A histidine with an arginine and two acidic residues nearby marks one end of the site on this target, a Rap1a immunity protein domain-containing protein from Xanthomonadaceae. The binder was an 84-residue minibinder. All structures and binding outcomes here came from computation, and none was measured.

Target sequence: MLAAMLLCVAMPKAWAVSDDAGVGRDWIVRGAELMQGIEGRQDGVAGGNQAQRQLASTRAMAYIEGVADAGSGARWCGAGQIRPHELVDRVYSYQRGLPAERLQHSAATLVVEALAQAFPCASTP

Starting binder: SIIQNIITAAIEAAQQAGAVGDPELAARVVSDAITETARSLNVKLTPREREFAEWQAFFVLERQQDGQEYYQERQQRQRRRRRR

A model of the two together, with the target as the first chain:
Amino acid sequence: MLAAMLLCVAMPKAWAVSDDAGVGRDWIVRGAELMQGIEGRQDGVAGGNQAQRQLASTRAMAYIEGVADAGSGARWCGAGQIRPHELVDRVYSYQRGLPAERLQHSAATLVVEALAQAFPCASTP
Amino acid sequence: SIIQNIITAAIEAAQQAGAVGDPELAARVVSDAITETARSLNVKLTPREREFAEWQAFFVLERQQDGQEYYQERQQRQRRRRRR
Repeated sequence: MLAAMLLCVAMPKAWAVSDDAGVGRDWIVRGAELMQGIEGRQDGVAGGNQAQRQLASTRAMAYIEGVADAGSGARWCGAGQIRPHELVDRVYSYQRGLPAERLQHSAATLVVEALAQAFPCASTP
Repeated sequence: SIIQNIITAAIEAAQQAGAVGDPELAARVVSDAITETARSLNVKLTPREREFAEWQAFFVLERQQDGQEYYQERQQRQRRRRRR
């Protein structure tokens, strides 16, 4: 009985791959996708229950943390003083002010821009 | 997708049990929820898959606790500014 349910799920998702194949091949996360994750959405689906929303937003936060870690001390500064949720807030605010076409750029690039603006490194005099 | 359903079920169970911010309770609730959900879906998890699901659930719950604390502290800072 559950086999019929599994078959239906496998059929639409698996063979809709020909429909999604060109879209899903690109592993680059874009600003618009990151924004959806921060808002607790994934795959463009309106928010699910609280656990689903928390999972989506936490994955977006982890992405931001990874980019921030790579650029710490060079592209932005203050890592030991700034909590992850503040990083997310600054990225979200920055991206919300961008034109829609900029959100088609790499999310990692936009994260670095946001953090560099919010937490610039002090220059040596 | 089946792994994501198991992760979501574990997170939901921990939230419903009030285990956010209670690591010992979260550990038991998450472990039990993964086992029960996998059984109900007739799925056998490898040890690596189980570790991944647990790690994901704990990471989400930890960040949920951190978020609650962060926004409470931010609200307290805003109240102090109004008093000035």

The binder's first helix lay against the target's Gln50, Ala51, Gln52 and Leu55. Its third helix ran from the target's Gln54 and Thr58 to that histidine, His85, and the surrounding Arg83, Glu86 and Asp89. Each mutant was built on the running best, initially the starting binder, and compared with it.

Glu12Phe replaced a first-helix glutamate that only grazed the target's Asn49 and Ala51. The mutant came out far behind in the prediction. It had no reliable placement on the target, and a bulky ring may fit poorly at this partly polar edge.

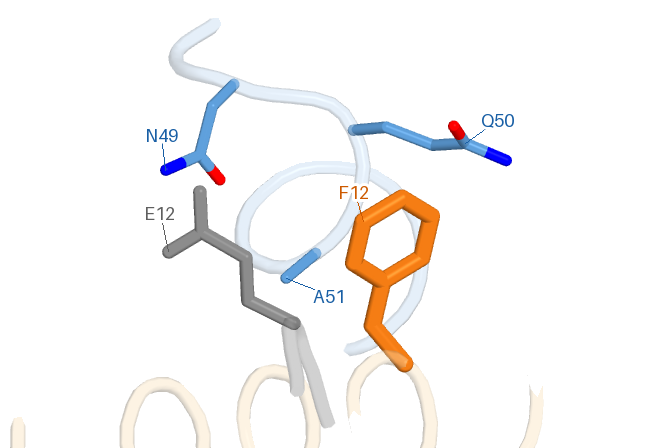
Glu12Phe overlaid on the earlier pose near target Asn49, Gln50 and Ala51, with the old side chain gray, the new one orange and target residues blue. Each close-up shows one of several predicted models, with close polar atoms joined by dashes; the text goes by what most predictions agree on, which may be fewer bonds.

Arg63Gln changed a third-helix arginine that lay against the target's Thr58 and Met61, formed a salt bridge with Glu65 and made a backbone hydrogen bond with His85. It was predicted to be severely damaging, leaving the binding mode uncertain. Glutamine is shorter and neutral, so it probably could not supply both the packing and the charge pairing.

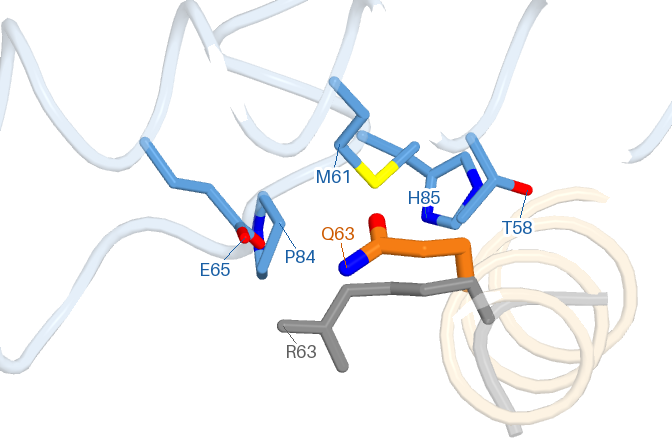
Arg63Gln overlaid on the earlier pose with target Thr58, Met61, Glu65 and His85.

Glu12Asp shortened the glutamate beside the target's Asn49 and Ala51 while keeping its charge. This ranked far worse, and no convincing complex emerged. The light original contacts do not explain so large an effect, though aspartate's poorer helix propensity could contribute.

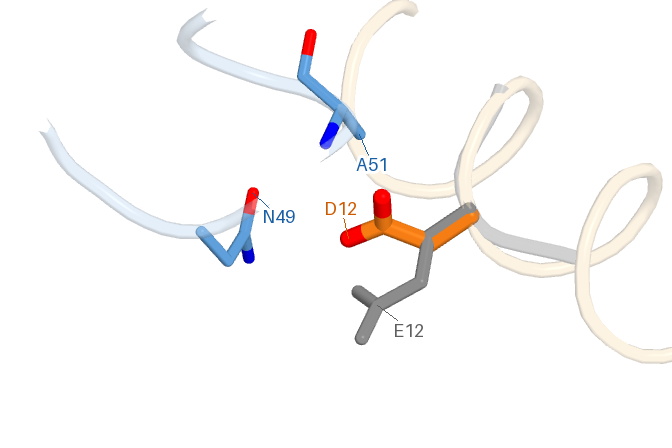
Glu12Asp overlaid on the earlier pose beside target Asn49 and Ala51.

Asp66Glu + Tyr71Asp altered the third helix, where Asp66 brushed the target's Arg83 and His85, and Tyr71 rested on and hydrogen-bonded to Asp89. The pair was computed to be highly unfavorable, with no dependable pose. An aspartate facing the target's Asp89 might be repelled, but the two mutations were not separated.

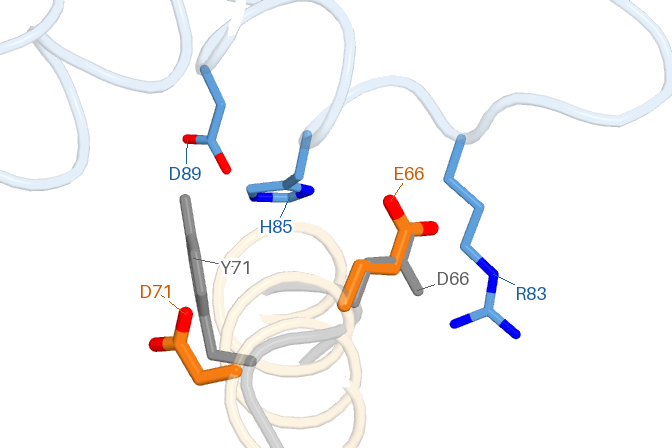
Asp66Glu + Tyr71Asp with target Arg83, His85 and Asp89.

Val60Met lengthened a third-helix side chain nestled among the target's Gln54, Leu55 and Thr58. The mutant was greatly inferior by the score and could not be placed with confidence. The space there may suit a compact valine and leave no room for methionine.

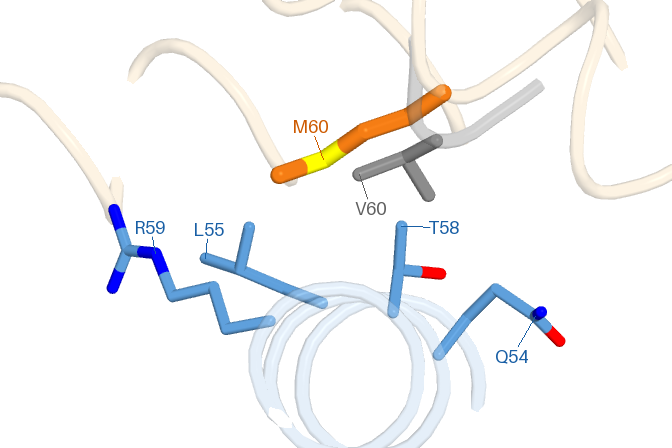
Val60Met overlaid on the earlier pose among target Gln54, Leu55, Thr58 and Arg59.

Glu69Gln neutralized a third-helix glutamate that formed a salt bridge with the target's Arg83. The prediction put it far behind, without a settled pose. Because the two side chains are nearly the same shape, the missing charge was the likely cause.

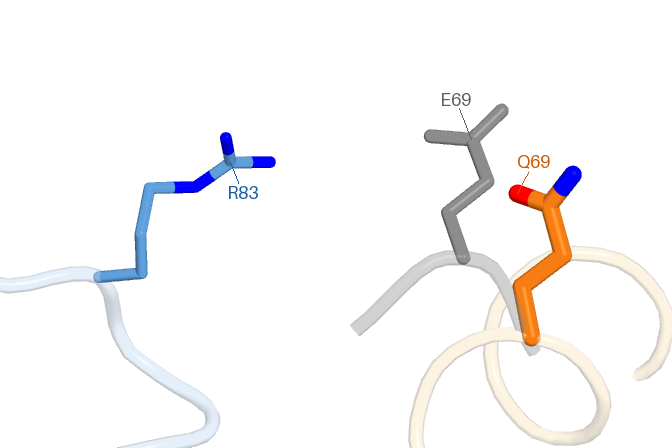
Glu69Gln beside target Arg83.

Tyr70Arg replaced a third-helix ring that lay across the target's Arg83, His85 and Glu86 and hydrogen-bonded to Asp89. It ranked much worse, and its position on the target was unresolved. Arginine would give up the ring's packing and bring a positive charge close to the target's Arg83.

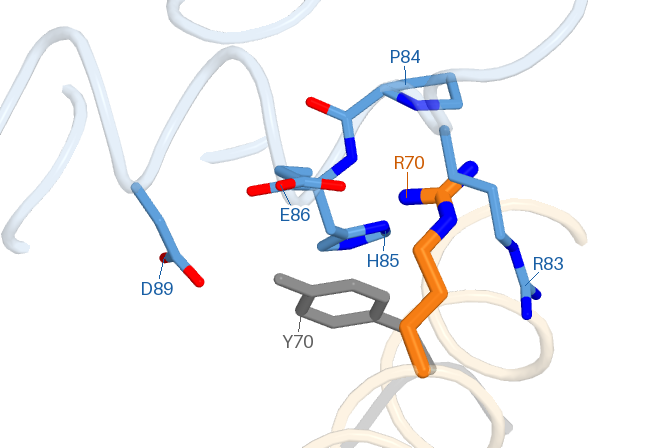
Tyr70Arg overlaid on the earlier pose with target Arg83, His85, Glu86 and Asp89.

Asp66Tyr + Tyr70Trp enlarged both the aspartate skimming the target's Arg83 and His85 and the tyrosine lying on those same residues. The combination was predicted to be very damaging. No credible pose remained, perhaps through crowding, although neither mutation could be blamed individually.

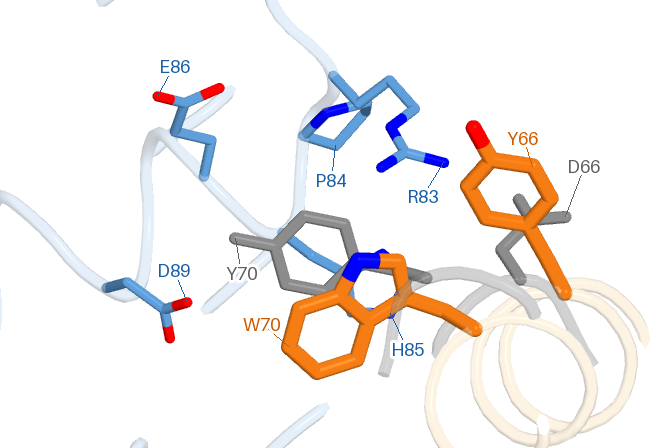
Asp66Tyr + Tyr70Trp with target Arg83, His85, Glu86 and Asp89.

Phe59Trp + Tyr70His exchanged two third-helix rings, the first in contact with the target's Thr58 and Ala62, the second with the His85 patch. This mutant was far inferior by the score and lacked a trustworthy binding mode. Tryptophan may have been too large, histidine too small and polar, or both.

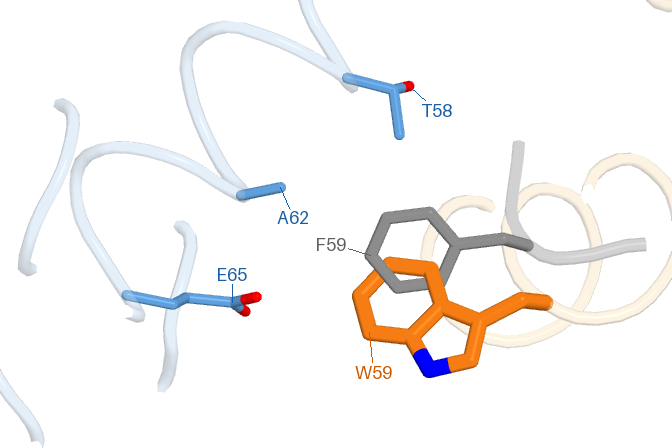
Phe59Trp overlaid on the earlier pose near target Thr58, Ala62 and Glu65.

Thr8Val swapped a hydroxyl for a methyl on a first-helix residue touching the target's Ala51 and Gln52. It came out ahead in the prediction and became the running best. Valine stayed against Gln52 and gained no new partner, so the contacts do not explain the improvement. A nonpolar group may simply be easier to bury there.

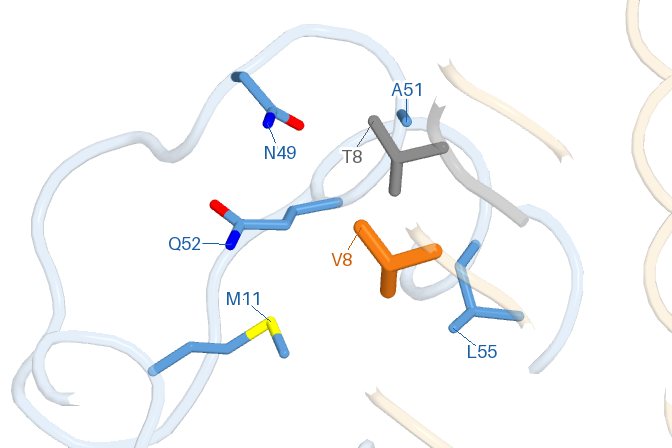
Thr8Val with target Asn49, Ala51, Gln52 and Leu55.

Tyr70Asn, built on the Thr8Val design, put a small amide in place of the ring covering the target's Arg83, His85 and Glu86. It was computed to be strongly unfavorable, with no reliable pose. Asparagine is probably too short and polar to cover that surface.

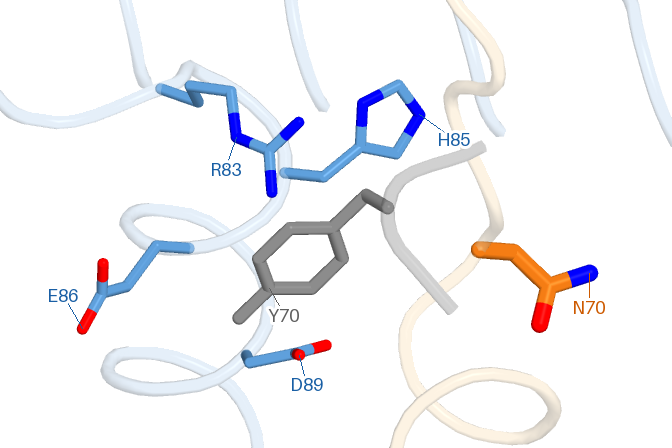
Tyr70Asn overlaid on the earlier pose with target Arg83, His85, Glu86 and Asp89.

Tyr70Phe removed only the hydroxyl, which hydrogen-bonded to the target's Asp89. It was predicted to be tolerated, ranking about level, and was not carried forward. The ring still lay on Arg83, His85 and Glu86, while the bond to Asp89 disappeared, as did one between the binder's Gln56 and the target's Arg59. The ring therefore seemed to matter more than its hydroxyl.

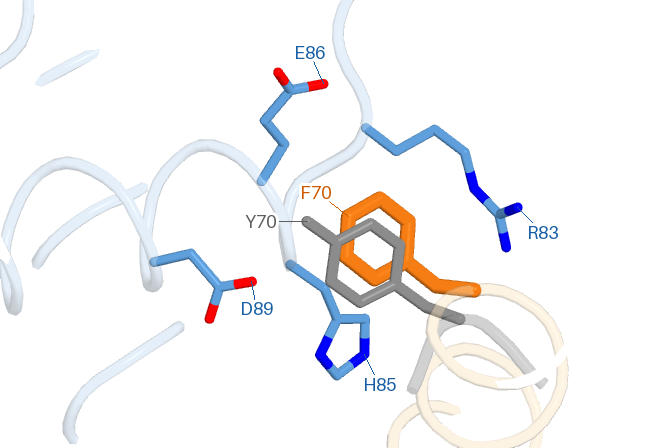
Tyr70Phe with target Arg83, His85, Glu86 and Asp89.

Gln56Gly + Tyr70Phe repeated that change at the His85 patch and removed the third-helix glutamine bonded to the target's Arg59. The pair ranked worse. Phe70 kept its packing, but Gly56 made no lasting contact, and the binder's Ile7 and Ile11 left the target's Leu55 as its Gln4 moved in. Since Tyr70Phe alone was neutral despite also losing the Arg59 bond, glycine was the likely cause, perhaps by loosening the helix.

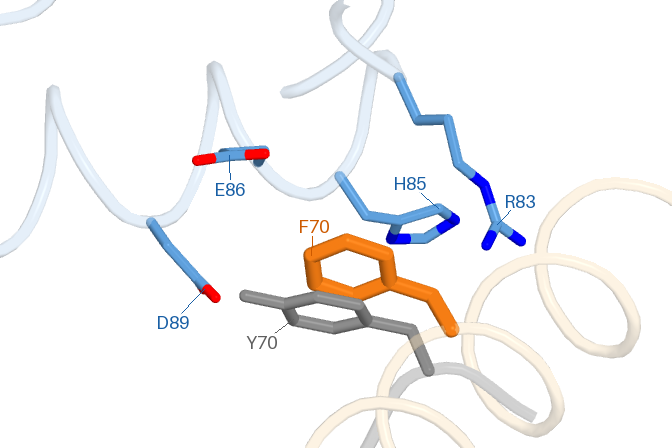
Tyr70Phe, from the double mutant, with target Arg83, His85, Glu86 and Asp89.

Gly67Ala added a methyl where the third helix just reached the target's His85. The result was far behind in the prediction. Alanine pressed against His85, but the binder lost the hydrogen bonds from Arg63 to His85 and from Tyr70 to Asp89, along with Gln15's contact with Ala51. Even a methyl may have wedged the surfaces apart.

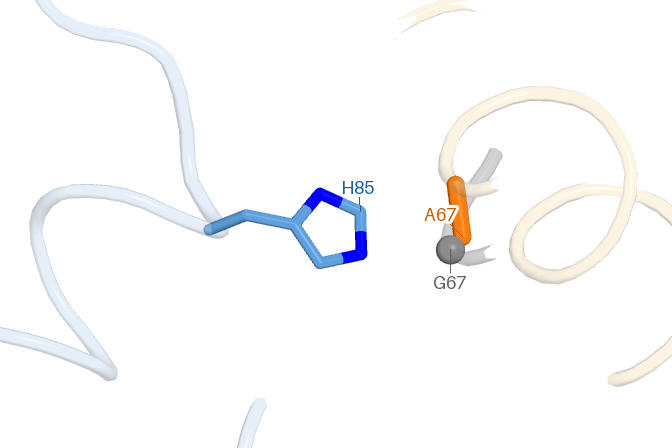
Gly67Ala beside target His85.

Gln4Asp + Phe59Leu changed a first-helix glutamine hydrogen-bonded to the target's Arg59 and the phenylalanine resting on its Thr58 and Ala62. This mutant was superior by the score and became the running best. Asp4 formed a salt bridge with Arg59, and Leu59 kept only Thr58. Along the first helix, Glu12 now bonded to the target's Asn49 and lay against Ala51, Gln15 traded Gln50 and Ala51 for a hydrogen bond to Gln54, and Ile11 left Leu55. The new charge pair plausibly helped, but neither mutation was tested alone.

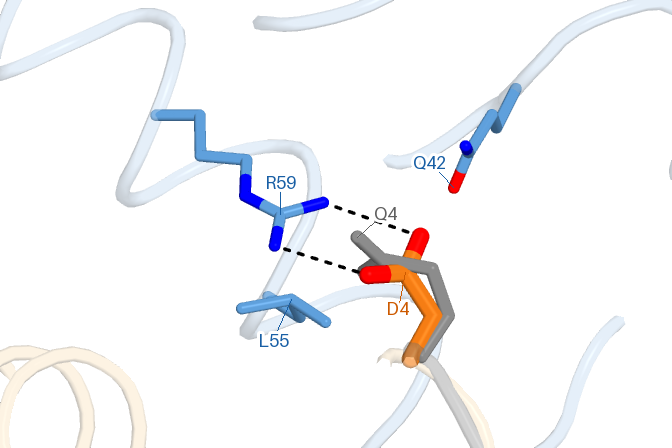
Gln4Asp with target Gln42, Leu55 and Arg59, the old binder overlaid on the new pose.

Tyr70Leu, made on this new running best, put an aliphatic side chain in place of the ring on the target's Arg83, His85 and Glu86. It ranked far worse. Leucine held no stable contact, the binder's Arg63 lost its bonds to Glu65 and His85, and its Gln64 lost a hydrogen bond to Gln54. The patch apparently needed a flat ring, and hydrophobicity alone was not enough.

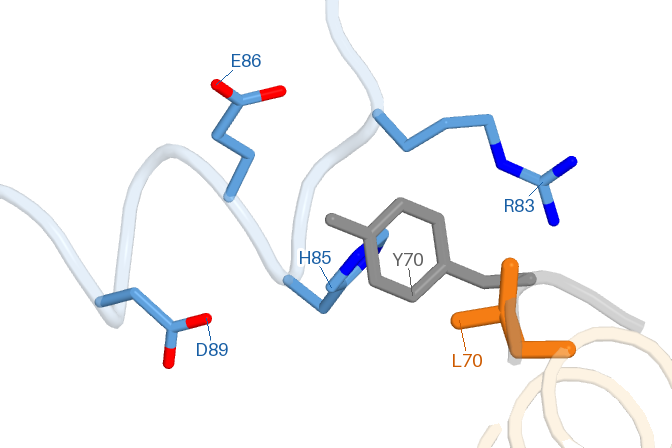
Tyr70Leu with target Arg83, His85, Glu86 and Asp89.

Asp4Val removed the carboxylate paired with the target's Arg59. It was computed to be very unfavorable. Valine only skimmed Leu55 and Arg59, and the hydrogen bond from the binder's Gln64 to Gln54 vanished. This suggested that Arg59 needs a polar partner, preferably a charged one.

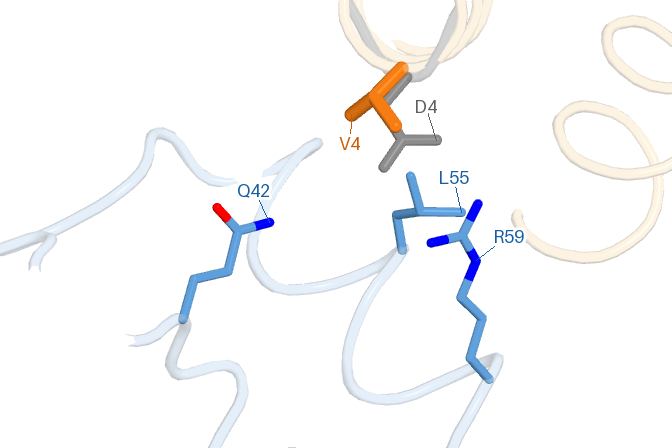
Asp4Val with target Gln42, Leu55 and Arg59.

The best design overall carried Gln4Asp + Thr8Val + Phe59Leu. It ranked far better than the start, with a confidently predicted interface.

Final binder: SIIDNIIVAAIEAAQQAGAVGDPELAARVVSDAITETARSLNVKLTPREREFAEWQAFLVLERQQDGQEYYQERQQRQRRRRRR

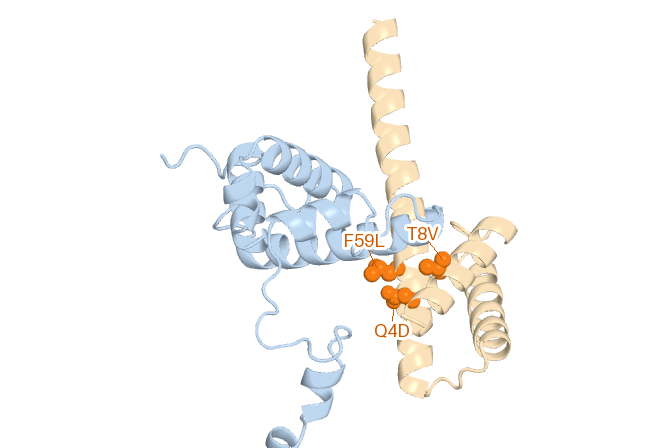
The final complex, with the target pale blue, the binder pale orange and the side chains that differ from the start as orange spheres.

For this target, the predictions favor acidic binder residues facing its arginines, with Asp4 at Arg59 and Glu69 at Arg83, and a long basic Arg63 reaching across Thr58 and Met61 to Glu65. The His85 patch is best served by a six-membered aromatic ring at binder position 70, tyrosine or phenylalanine, with glycine at 67 allowing a close approach. Compact nonpolar side chains suit positions 8 and 60, against the target's stretch from Ala51 to Thr58, and leucine is acceptable at 59 alongside Asp4. Position 12 favors glutamate near the target's Asn49. The binder's Glu73 at Arg83, and its Tyr71 and Arg74 at Asp89, also contribute contacts, though none was tested alone.

The predictions argue against removing the charges at binder positions 4, 63 and 69 by the substitutions tried, adding bulk at 60 or 67, using a non-aromatic residue at 70, placing phenylalanine or aspartate at 12, and probably putting glycine at 56.